Target: MNINRIADDFAVSPQISPEDVAAVKAAGYKSIICNRPDGEDMGQPEAEIIARAAEAAGLPFRHIPVVSGNITMNDLTDMAAALKELPGPVFAYCRSGGRCTNLYGAIRDRGL
Starting binder, an antibody Fv: VH: EVQLVESGGGLIQPGGSLRLSCAASGLTLSKHIMSWVRQAPGKGLEWVSVIYQAGTAEYADSVKGRFTISRDNSKNTLYLQMNSLRAEDTAVYYCARFSPPSDSWGQGTLVTVSS VL: DIQMTQSPSSLSASVGDRVTITCQASQDISFLLNWYQQKPGKAPKLLIYDANKLGTGVPSRFSGSGSGTDFTFTISSLQPEDIATYYCQQSLQIPRTFGQGTRLEIK

Co-folded model of the target and the binder:
């Protein structure tokens, strides 16, 4: 599992499996955000499957799907709210981690 | 007051390498998202690269694989390592922090890639 | 990437004239549009952020409007010191992309 630290309070990753949630917790992350819509690739775990694994491990989970190449203002607003509400450090994933990183950058450049 | 001062520009032949520096004062670079932006002579502004607080970087497609952004926190200095330079890389290079209502930009350093 | 298209690419105007520059985004960017001024030999300076908010220390003759994909930058009464190139920039996502610029000259 590739964890890519963006800041002290935020890291990103490519798609994870339910089995990876234990490693995310062991690495010190306190919550998980999925920025990937269900159904992007064959064999992709649904966000709900990851959410159930996170709940079982005691990690709050949020699904904020963002369409690749089409970040919206609603996406920024939802992500900013999640980053304020969820216990940190926060772990986010999408297909490659790129959308998660872009959202974080857009939010922090605006002082949200 | 934030000041960003670029240096390291110059004349280089195609295929050569240069490292640009951006010395910062009045802000701690490791606490901010920092960017390089370039401007070819007589042309518009083009985003080049970004480095996030923990060191993750992203690049414009036109420079990916040839340029590396980095930061030395002990010197509070941002770098742009430019390899395999092409004529199209000729530009003034700025380091910047985008932070409305007031951005921070350096004065720029000129890189000229010519035979 | 979000492409930003400015119009016109250059213009000449007299002191005191009202000047208008437009910017069109290739996709909806809500109000996340900035305007920069760049004088010869200088770094860009932020004039307008979030479509219509003035940057720090920016005179009130500068203004912006628009949302979605179509944006307008206006100088209400052109001054000699406003000779510059003006750029729009989207701030919705990285990479931050700029318009090609509008060069403004005094007649």
């Amino acid at each position: 599992m590739n964890i890519n630290r963006i800041a002290d309070d935020f890291a990103v990753s490519p798609q994870i499996s339910p089995e990876d949630v234990a490693a995310v917790k062991a690495a010190g992350y306190k919550s998980i955000i999925c920025n990937r819509p269900d159904g992007e690739d064959m064999g992709q775990p649904e966000a709900e499957i990851i959410a159930r694994a996170a709940e079982a491990a005691g990690l709050p989970f949020r699904h904020i799907p963002v369409v690749s190449g089409n970040i919206t203002m609603n996406d920024l607003t939802d992500m900013a709210a999640a980053l304020k509400e969820l216990p940190g450090p926060v772990f986010a994933y999408c297909r490659s981690g790129g959308r998660c990183t872009n959202l974080y950058g857009a939010i922090r450049d605006r002082g949200l | 007051e934030v000041q960003l001062v670029e240096s390291g520009g110059g004349l280089i032949q195609p295929g050569g390498s240069l490292r640009l520096s951006c010395a910062a004062s009045g802000l701690t670079l490791s606490k901010h998202i920092m960017s390089w932006v370039r401007q070819a002579p007589g042309k518009g502004l083009e985003w080049v690269s970004v480095i996030y607080q923990a060191g993750t970087a992203e690049y414009a497609d036109s420079v990916k694989g040839r340029f590396t952004i980095s930061r030395d926190n002990s010197k509070n200095t941002l770098y742009l390592q430019m390899n395999s330079l092409r004529a199209e890389d000729t530009a003034v290079y700025y380091c910047a922090r985008f932070s409305p209502p007031s951005d921070s930009w350096g004065q720029g350093t000129l890189v000229t890639v010519s035979s | 990437d979000i492409q930003m298209t400015q119009s016109p690419s250059s213009l000449s105007a007299s002191v005191g004239d009202r000047v208008t520059i437009t910017c069109q985004a290739s996709q909806d960017i809500s109000f996340l549009l900035n305007w920069y001024q760049q004088k010869p030999g200088k770094a860009p300076k932020l004039l307008i952020y979030d479509a219509n908010k003035l940057g720090t220390g920016v005179p009130s003759r500068f203004s912006g409007s628009g949302s979605g994909t179509d944006f307008t930058f206006t100088i209400s009464s052109l001054q000699p010191e406003d000779i510059a190139t003006y750029y729009c920039q989207q701030s919705l996502q990285i990479p931050r992309t700029f318009g090609q610029g509008t060069r403004l000259e005094i007649k």

The target is a beta-lactamase hydrolase-like protein phosphatase-like domain-containing protein from Hyphomicrobiales. H: and L: mark the binder's heavy and light chains, numbered sequentially; residues without a prefix are the target's. Each effect reported here rests on how a structure prediction model scores the interface, and the structures are modelled too: nothing has been measured.

The site has three parts. On a target strand, I6 pairs backbone to backbone with H:Q53 and H:A54, while H:T56 hydrogen-bonds to N4 and R5. Across a helix, H:I33 and L:I94 pack on G105, H:Y52 packs on T101 and I6, and the charged end offers D109 to L:R96 and R110 to L:D50, both salt bridges. Finally, I71, T72, M73 and L76 form a mostly greasy patch under L:S30, L:F31, L:L32 and L:L92. This design is the first baseline.

## Variant 1: L:L92→N

**Problem.** Evaluate the effect of L:L92→N, in CDR-L3, on the affinity of the binder for the target.

**Solution.** Predicted affinity decreases, so the baseline stays. L:L92 packs on I71, T72 and L76. L:N92 instead packs on N70 and hydrogen-bonds to the backbone of I71. The pose shifts, and L:S30 and L:L32 lose M73. A likely reason is that a polar side chain covers a greasy patch less well than leucine.

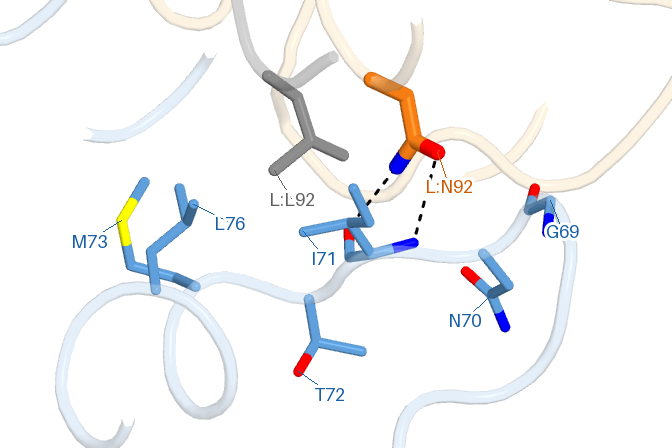
L:L92→N, old side chain gray, new one orange, with target residues including N70, I71, T72 and L76 in blue. These views use one predicted model apiece and draw its polar contacts as dashes; some don't hold up in repeat predictions, and the text doesn't count them.

## Variant 2: H:I33→R + L:I94→T

**Problem.** Does H:I33→R + L:I94→T, in CDR-H1 and CDR-L3, strengthen the binding of the binder to the target?

**Solution.** No, binding is predicted to get much weaker, and the baseline stays. Both isoleucines pack on G105, and L:I94 also makes a backbone hydrogen bond to N102. The model finds no trustworthy placement for either replacement. Arginine's charge probably suits this packed spot poorly, but the pair can't be separated.

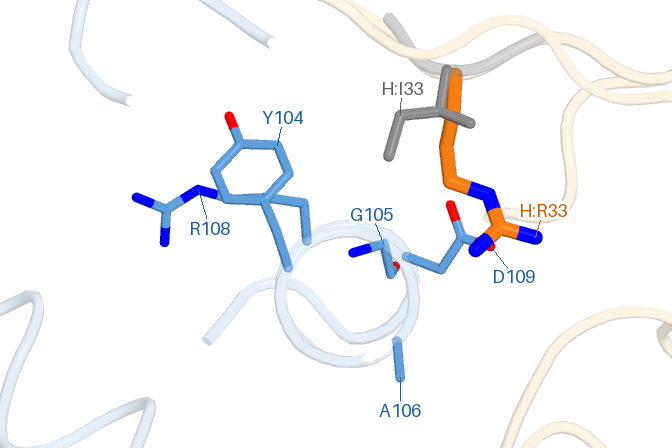
H:I33→R laid onto the earlier design's pose, near Y104, G105, R108 and D109.

## Variant 3: H:Y52→H + L:L32→G

**Problem.** Any binding penalty from H:Y52→H + L:L32→G, in CDR-H2 and CDR-L1?

**Solution.** Yes, a large predicted penalty; the baseline stays. H:Y52 packs on I6 and T101, and L:L32 on M73 and R110. Neither new residue is placed with confidence. Glycine has no side chain to replace leucine's packing, which may contribute, though the two mutations share the result.

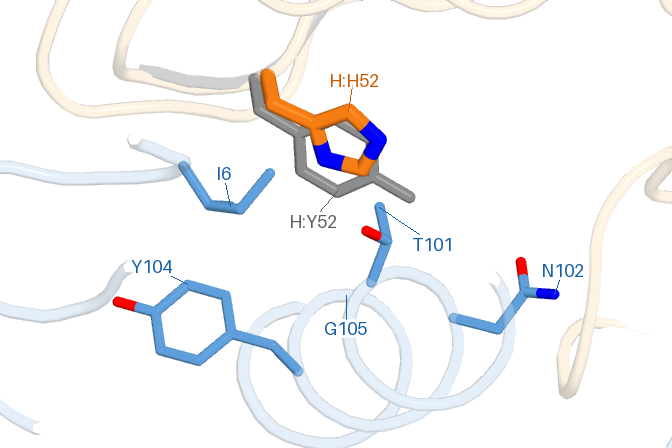
H:Y52→H, with target residues including I6, T101 and G105.

## Variant 4: H:Y52→K

**Problem.** Would H:Y52→K, in CDR-H2, be a step backward for this binder?

**Solution.** Yes, binding is predicted to worsen greatly, and the baseline stays. This time the mutation stands alone, so the loss belongs to position 52. The tyrosine's packing on I6 and T101 has no dependable successor in the model. Lysine swaps an aromatic ring for a flexible charged chain, a plausible cause.

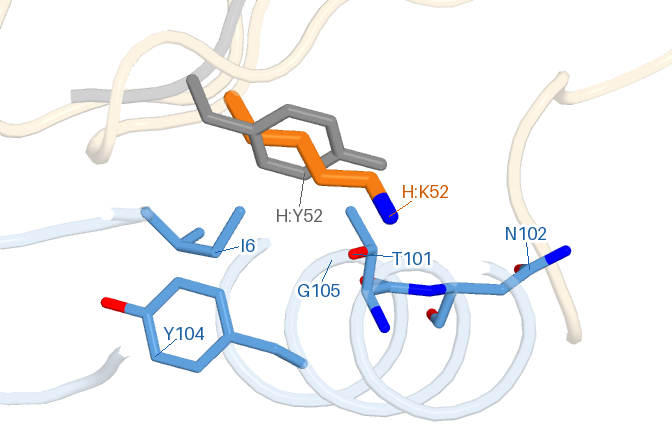
H:Y52→K laid onto the earlier design's pose, near I6, T101 and G105.

## Variant 5: H:I33→H + L:D50→K

**Problem.** Evaluate the effect of H:I33→H + L:D50→K, in CDR-H1 and CDR-L2, on the affinity of the binder for the target.

**Solution.** Predicted affinity decreases sharply, leaving the baseline in place. H:I33 packs on G105, and L:D50 holds a salt bridge with R110. The variant's interface is not reliably modelled. Lysine would set positive charge against R110's positive charge, probably a handicap, but H:I33→H may share the blame.

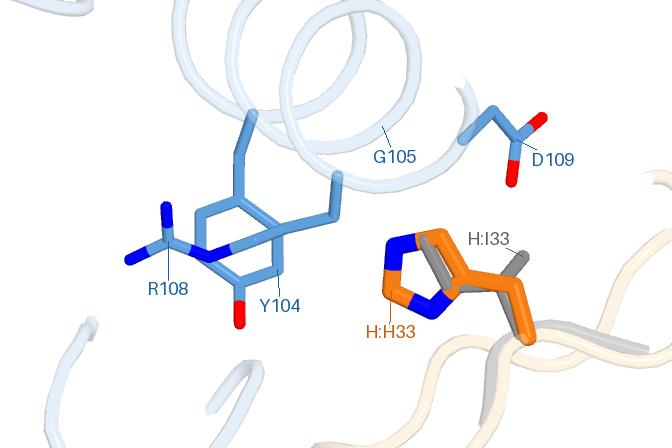
H:I33→H laid onto the earlier design's pose, near Y104, G105, R108 and D109.

## Variant 6: H:F98→V

**Problem.** Does H:F98→V, in CDR-H3, strengthen the binding of the binder to the target?

**Solution.** No, binding is predicted to get weaker, and the baseline stays. Both the old and the new side chain only graze D109. The changes lie around them: H:I33 and L:I94 lose G105 and L:R96 no longer packs on D109, while H:Y52 gains G105 and H:P100 gains R110. Perhaps the smaller valine supports its neighbors less well.

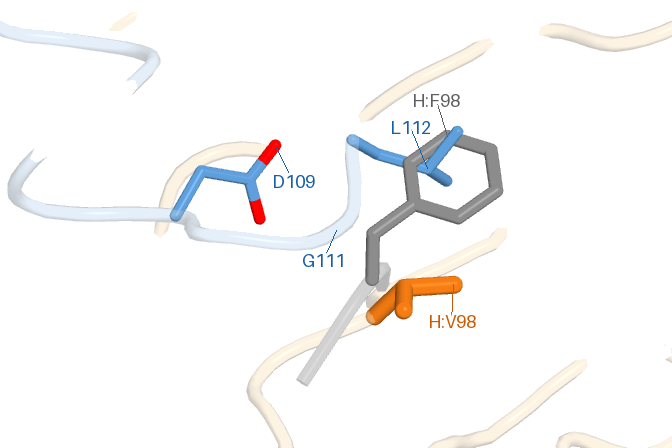
H:F98→V, with target residues D109, G111 and L112.

## Variant 7: L:L32→H

**Problem.** Any binding penalty from L:L32→H, in CDR-L1?

**Solution.** Yes, a heavy one by prediction; the baseline stays. L:L32 packs on M73 and R110, and the model can't say with confidence where L:H32 goes. With only one mutation, the loss is position 32's own. Histidine is more polar than leucine, a likely drawback beside M73.

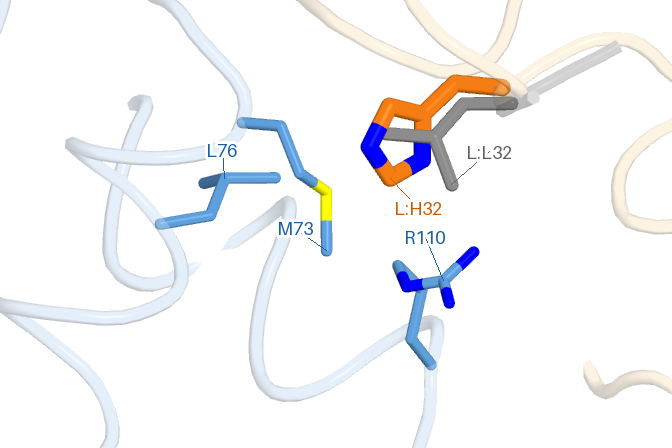
L:L32→H laid onto the earlier design's pose, near M73, L76 and R110.

## Variant 8: H:T56→D + L:Q27→F

**Problem.** Would H:T56→D + L:Q27→F, in CDR-H2 and CDR-L1, be a step backward for this binder?

**Solution.** Yes, binding is expected to be far worse, and the baseline stays. H:T56 hydrogen-bonds to N4 and to the backbone of R5, and packs on I6. L:Q27 only skims G69, N70 and I71. Neither new residue has a dependable position, so the contacts can't say which mutation does the harm.

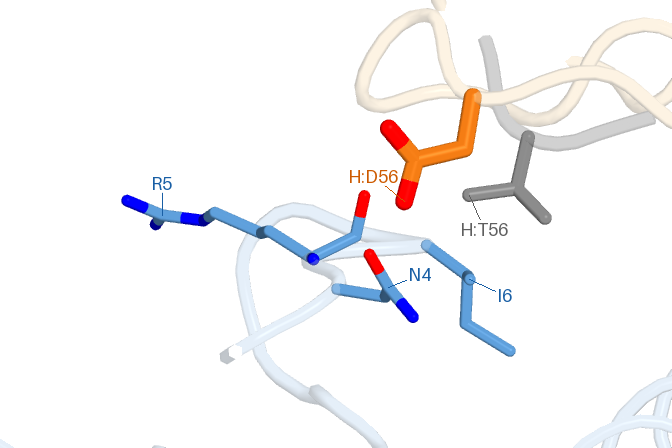
H:T56→D, with target residues N4, R5 and I6.

## Variant 9: H:Y52→L + L:L32→I

**Problem.** Evaluate the effect of H:Y52→L + L:L32→I, in CDR-H2 and CDR-L1, on the affinity of the binder for the target.

**Solution.** Predicted affinity falls steeply; the baseline stays. The packing of H:Y52 on I6 and T101, and of L:L32 on M73 and R110, is not confidently replaced. Both newcomers are greasy, so hydrophobic character alone seems not to be enough, though which position matters more is unresolved.

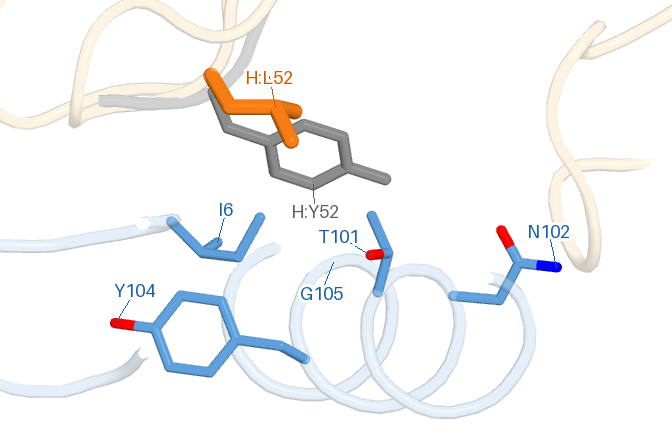
H:Y52→L, with target residues including I6, T101 and G105.

## Variant 10: H:I33→V + H:Y52→F

**Problem.** Does H:I33→V + H:Y52→F, in CDR-H1 and CDR-H2, strengthen the binding of the binder to the target?

**Solution.** No, binding is predicted to become much weaker, and the baseline stays. H:F52 keeps I6 and T101 and even adds G105. H:V33 gives up its packing on G105 and merely brushes R108 and D109, and H:Q53 loses its hydrogen bond to Y104. These changes look modest beside so large a drop, so the contacts explain it only in part.

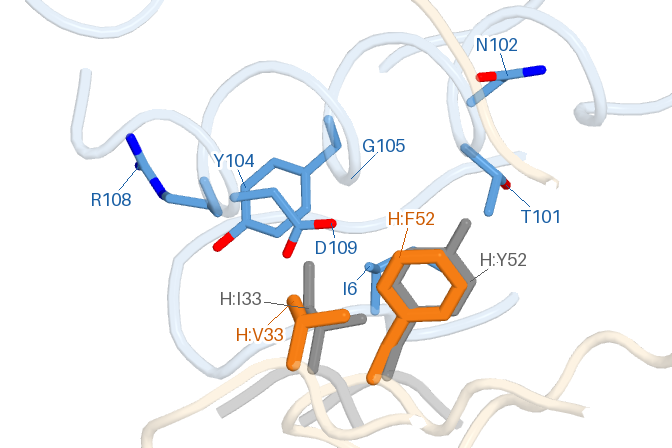
H:I33→V and H:Y52→F, with target residues including I6, T101, G105 and D109.

## Variant 11: H:Y52→S + L:Q27→N

**Problem.** Any binding penalty from H:Y52→S + L:Q27→N, in CDR-H2 and CDR-L1?

**Solution.** Yes, a severe predicted penalty, and the baseline stays. H:Y52 packs on I6 and T101, whereas L:Q27 has only glancing contact with the loop at G69 to I71. The model is unsure of both replacements. Serine is too small to fill a tyrosine's space, a probable factor, but the variant doesn't isolate it.

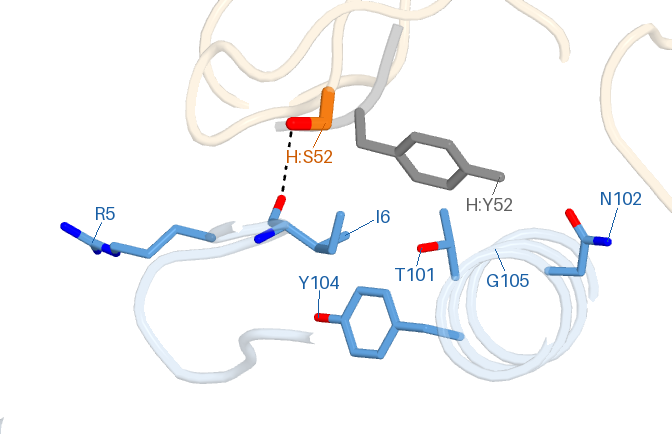
H:Y52→S, with target residues including I6, T101 and G105.

## Variant 12: H:I33→W + H:P100→N

**Problem.** Would H:I33→W + H:P100→N, in CDR-H1 and CDR-H3, be a step backward for this binder?

**Solution.** No, a predicted step forward, and this variant becomes the baseline. H:I33 packs on G105 alone; H:W33 reaches I6, T101, Y104 and G105. H:P100 just grazes D109, while H:N100 pairs with it backbone to backbone. The pose shifts: H:T56 loses N4 and I6, and L:S30 gains a hydrogen bond to the backbone of I71. Tryptophan's broad aromatic surface probably helps, but the gain belongs to the pair.

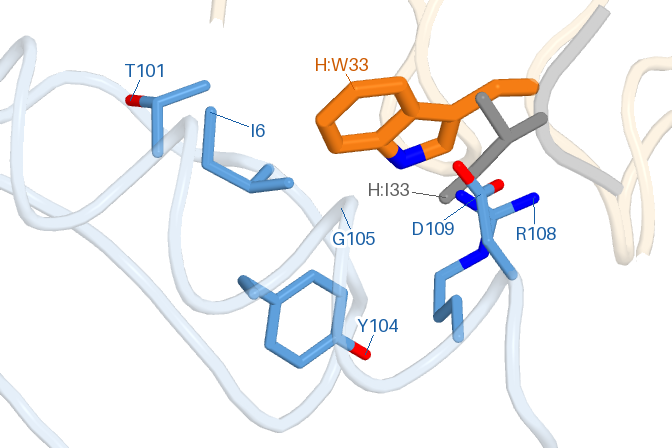
H:I33→W, with target residues including I6, T101, Y104 and G105.

## Variant 13: H:S99→Y + L:L92→N

**Problem.** Evaluate the effect of H:S99→Y + L:L92→N, in CDR-H3 and CDR-L3, on the affinity of the binder for the target.

**Solution.** Predicted affinity increases, and the baseline moves to this variant. H:S99 scarcely meets D109; H:Y99 packs on D109 and R110. L:L92, which packs only on I71 in this pose, gives way to L:N92, which keeps I71, adds G69 and hydrogen-bonds to the backbone of G69. Tyrosine's larger surface may drive the gain. L:L92→N looked harmful alone in the first pose, so its own share here is unknown.

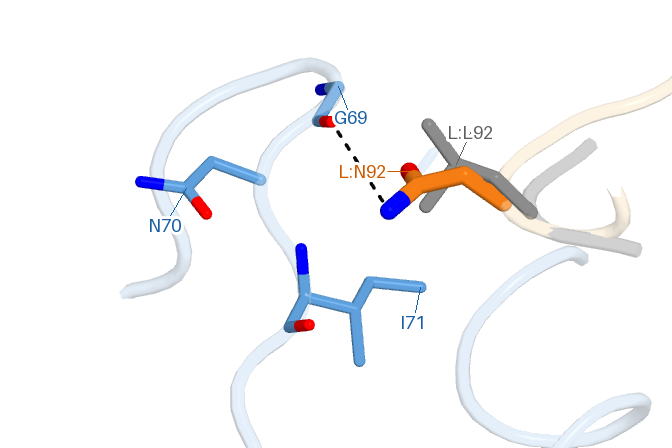
L:L92→N, with target residues G69, N70 and I71.

## Variant 14: L:D28→L

**Problem.** Does L:D28→L, in CDR-L1, strengthen the binding of the binder to the target?

**Solution.** Yes, it is predicted to strengthen binding, and it becomes the baseline. L:D28 packs on N70, and L:L28 packs on G69 instead. L:S30 gains a backbone-to-backbone hydrogen bond with G69, while L:N92 lets go of I71. The aspartate has no charged partner on the target, so losing its charge probably costs little.

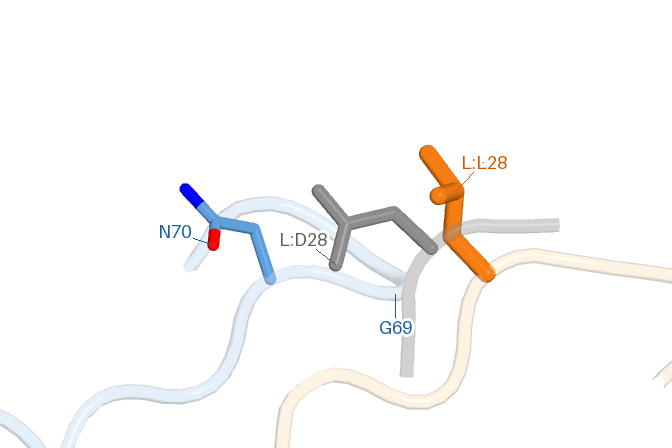
L:D28→L, with target residues G69 and N70.

## Variant 15: L:Q93→L

**Problem.** Any binding penalty from L:Q93→L, in CDR-L3?

**Solution.** Yes, a penalty is predicted, and the baseline stays. Glutamine and leucine alike have only slight contact with N102, and L:N92 even gains a backbone hydrogen bond to N102. The contacts don't account for the loss.

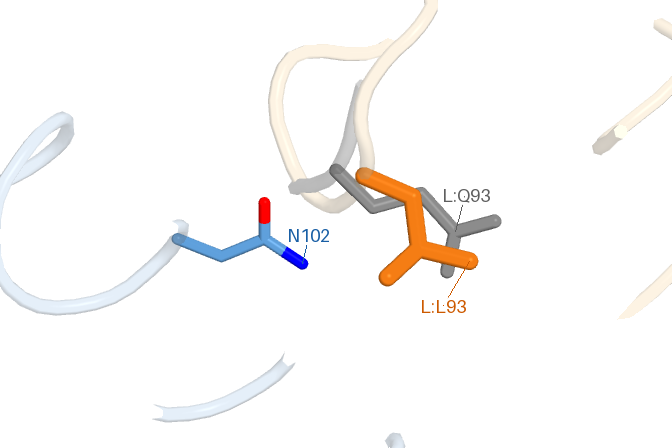
L:Q93→L, with target residue N102.

## Variant 16: H:T56→W

**Problem.** Would H:T56→W, in CDR-H2, be a step backward for this binder?

**Solution.** Yes, binding is predicted to worsen greatly, and the baseline stays. H:T56 hydrogen-bonds to the backbone of R5. H:W56 loses that bond and barely meets N4 and R5, while H:W33 loses its packing on I6. Tryptophan's bulk is probably too much for this spot.

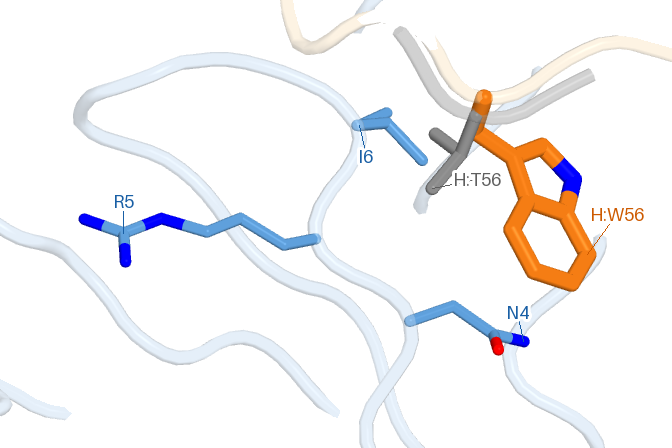
H:T56→W, with target residues N4, R5 and I6.

## The best design

The best design is variant 14, which carries H:I33→W, H:S99→Y, H:P100→N, L:D28→L and L:L92→N. Its predicted binding is far stronger than the starting binder's.

Final binder: VH: EVQLVESGGGLIQPGGSLRLSCAASGLTLSKHWMSWVRQAPGKGLEWVSVIYQAGTAEYADSVKGRFTISRDNSKNTLYLQMNSLRAEDTAVYYCARFYNPSDSWGQGTLVTVSS VL: DIQMTQSPSSLSASVGDRVTITCQASQLISFLLNWYQQKPGKAPKLLIYDANKLGTGVPSRFSGSGSGTDFTFTISSLQPEDIATYYCQQSNQIPRTFGQGTRLEIK

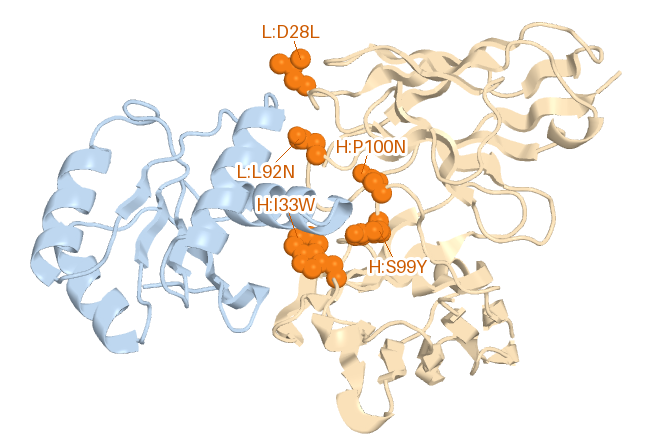
The whole final complex, target pale blue and binder pale orange, with the side chains that differ from the start as orange spheres.

## What this target wants from a binder

On the strand, the predictions favor keeping the backbone pairing of H:Q53 and H:A54 with I6, which no variant tests directly. Beside it, H:56 favors a small polar threonine that can reach R5's backbone. Tryptophan fails there alone, and aspartate fails in company.

Over I6, T101 and G105, they favor broad aromatic side chains: tryptophan at H:33, though its gain came together with H:P100→N, and tyrosine at H:52. Every replacement of that tyrosine accompanies a large predicted loss, but only lysine is tested alone.

At the charged end, D109 and R110 appear to want opposite charges, from L:R96 and L:D50, plus the surface of H:Y99 and the backbone of H:N100. Reversing the charge at L:50 looks unwise, though it was tried only in a pair.

Along the loop from G69 to M73, leucine is favored at L:32, where histidine alone is costly, and at L:28, where it improves on aspartate. L:S30 contributes hydrogen bonds. L:92 depends on context: asparagine looks worse in the first pose, yet it sits in the best design. The broader caution is to avoid putting charge or lost bulk where the binder packs closely, and to retest a mutation once the pose has moved.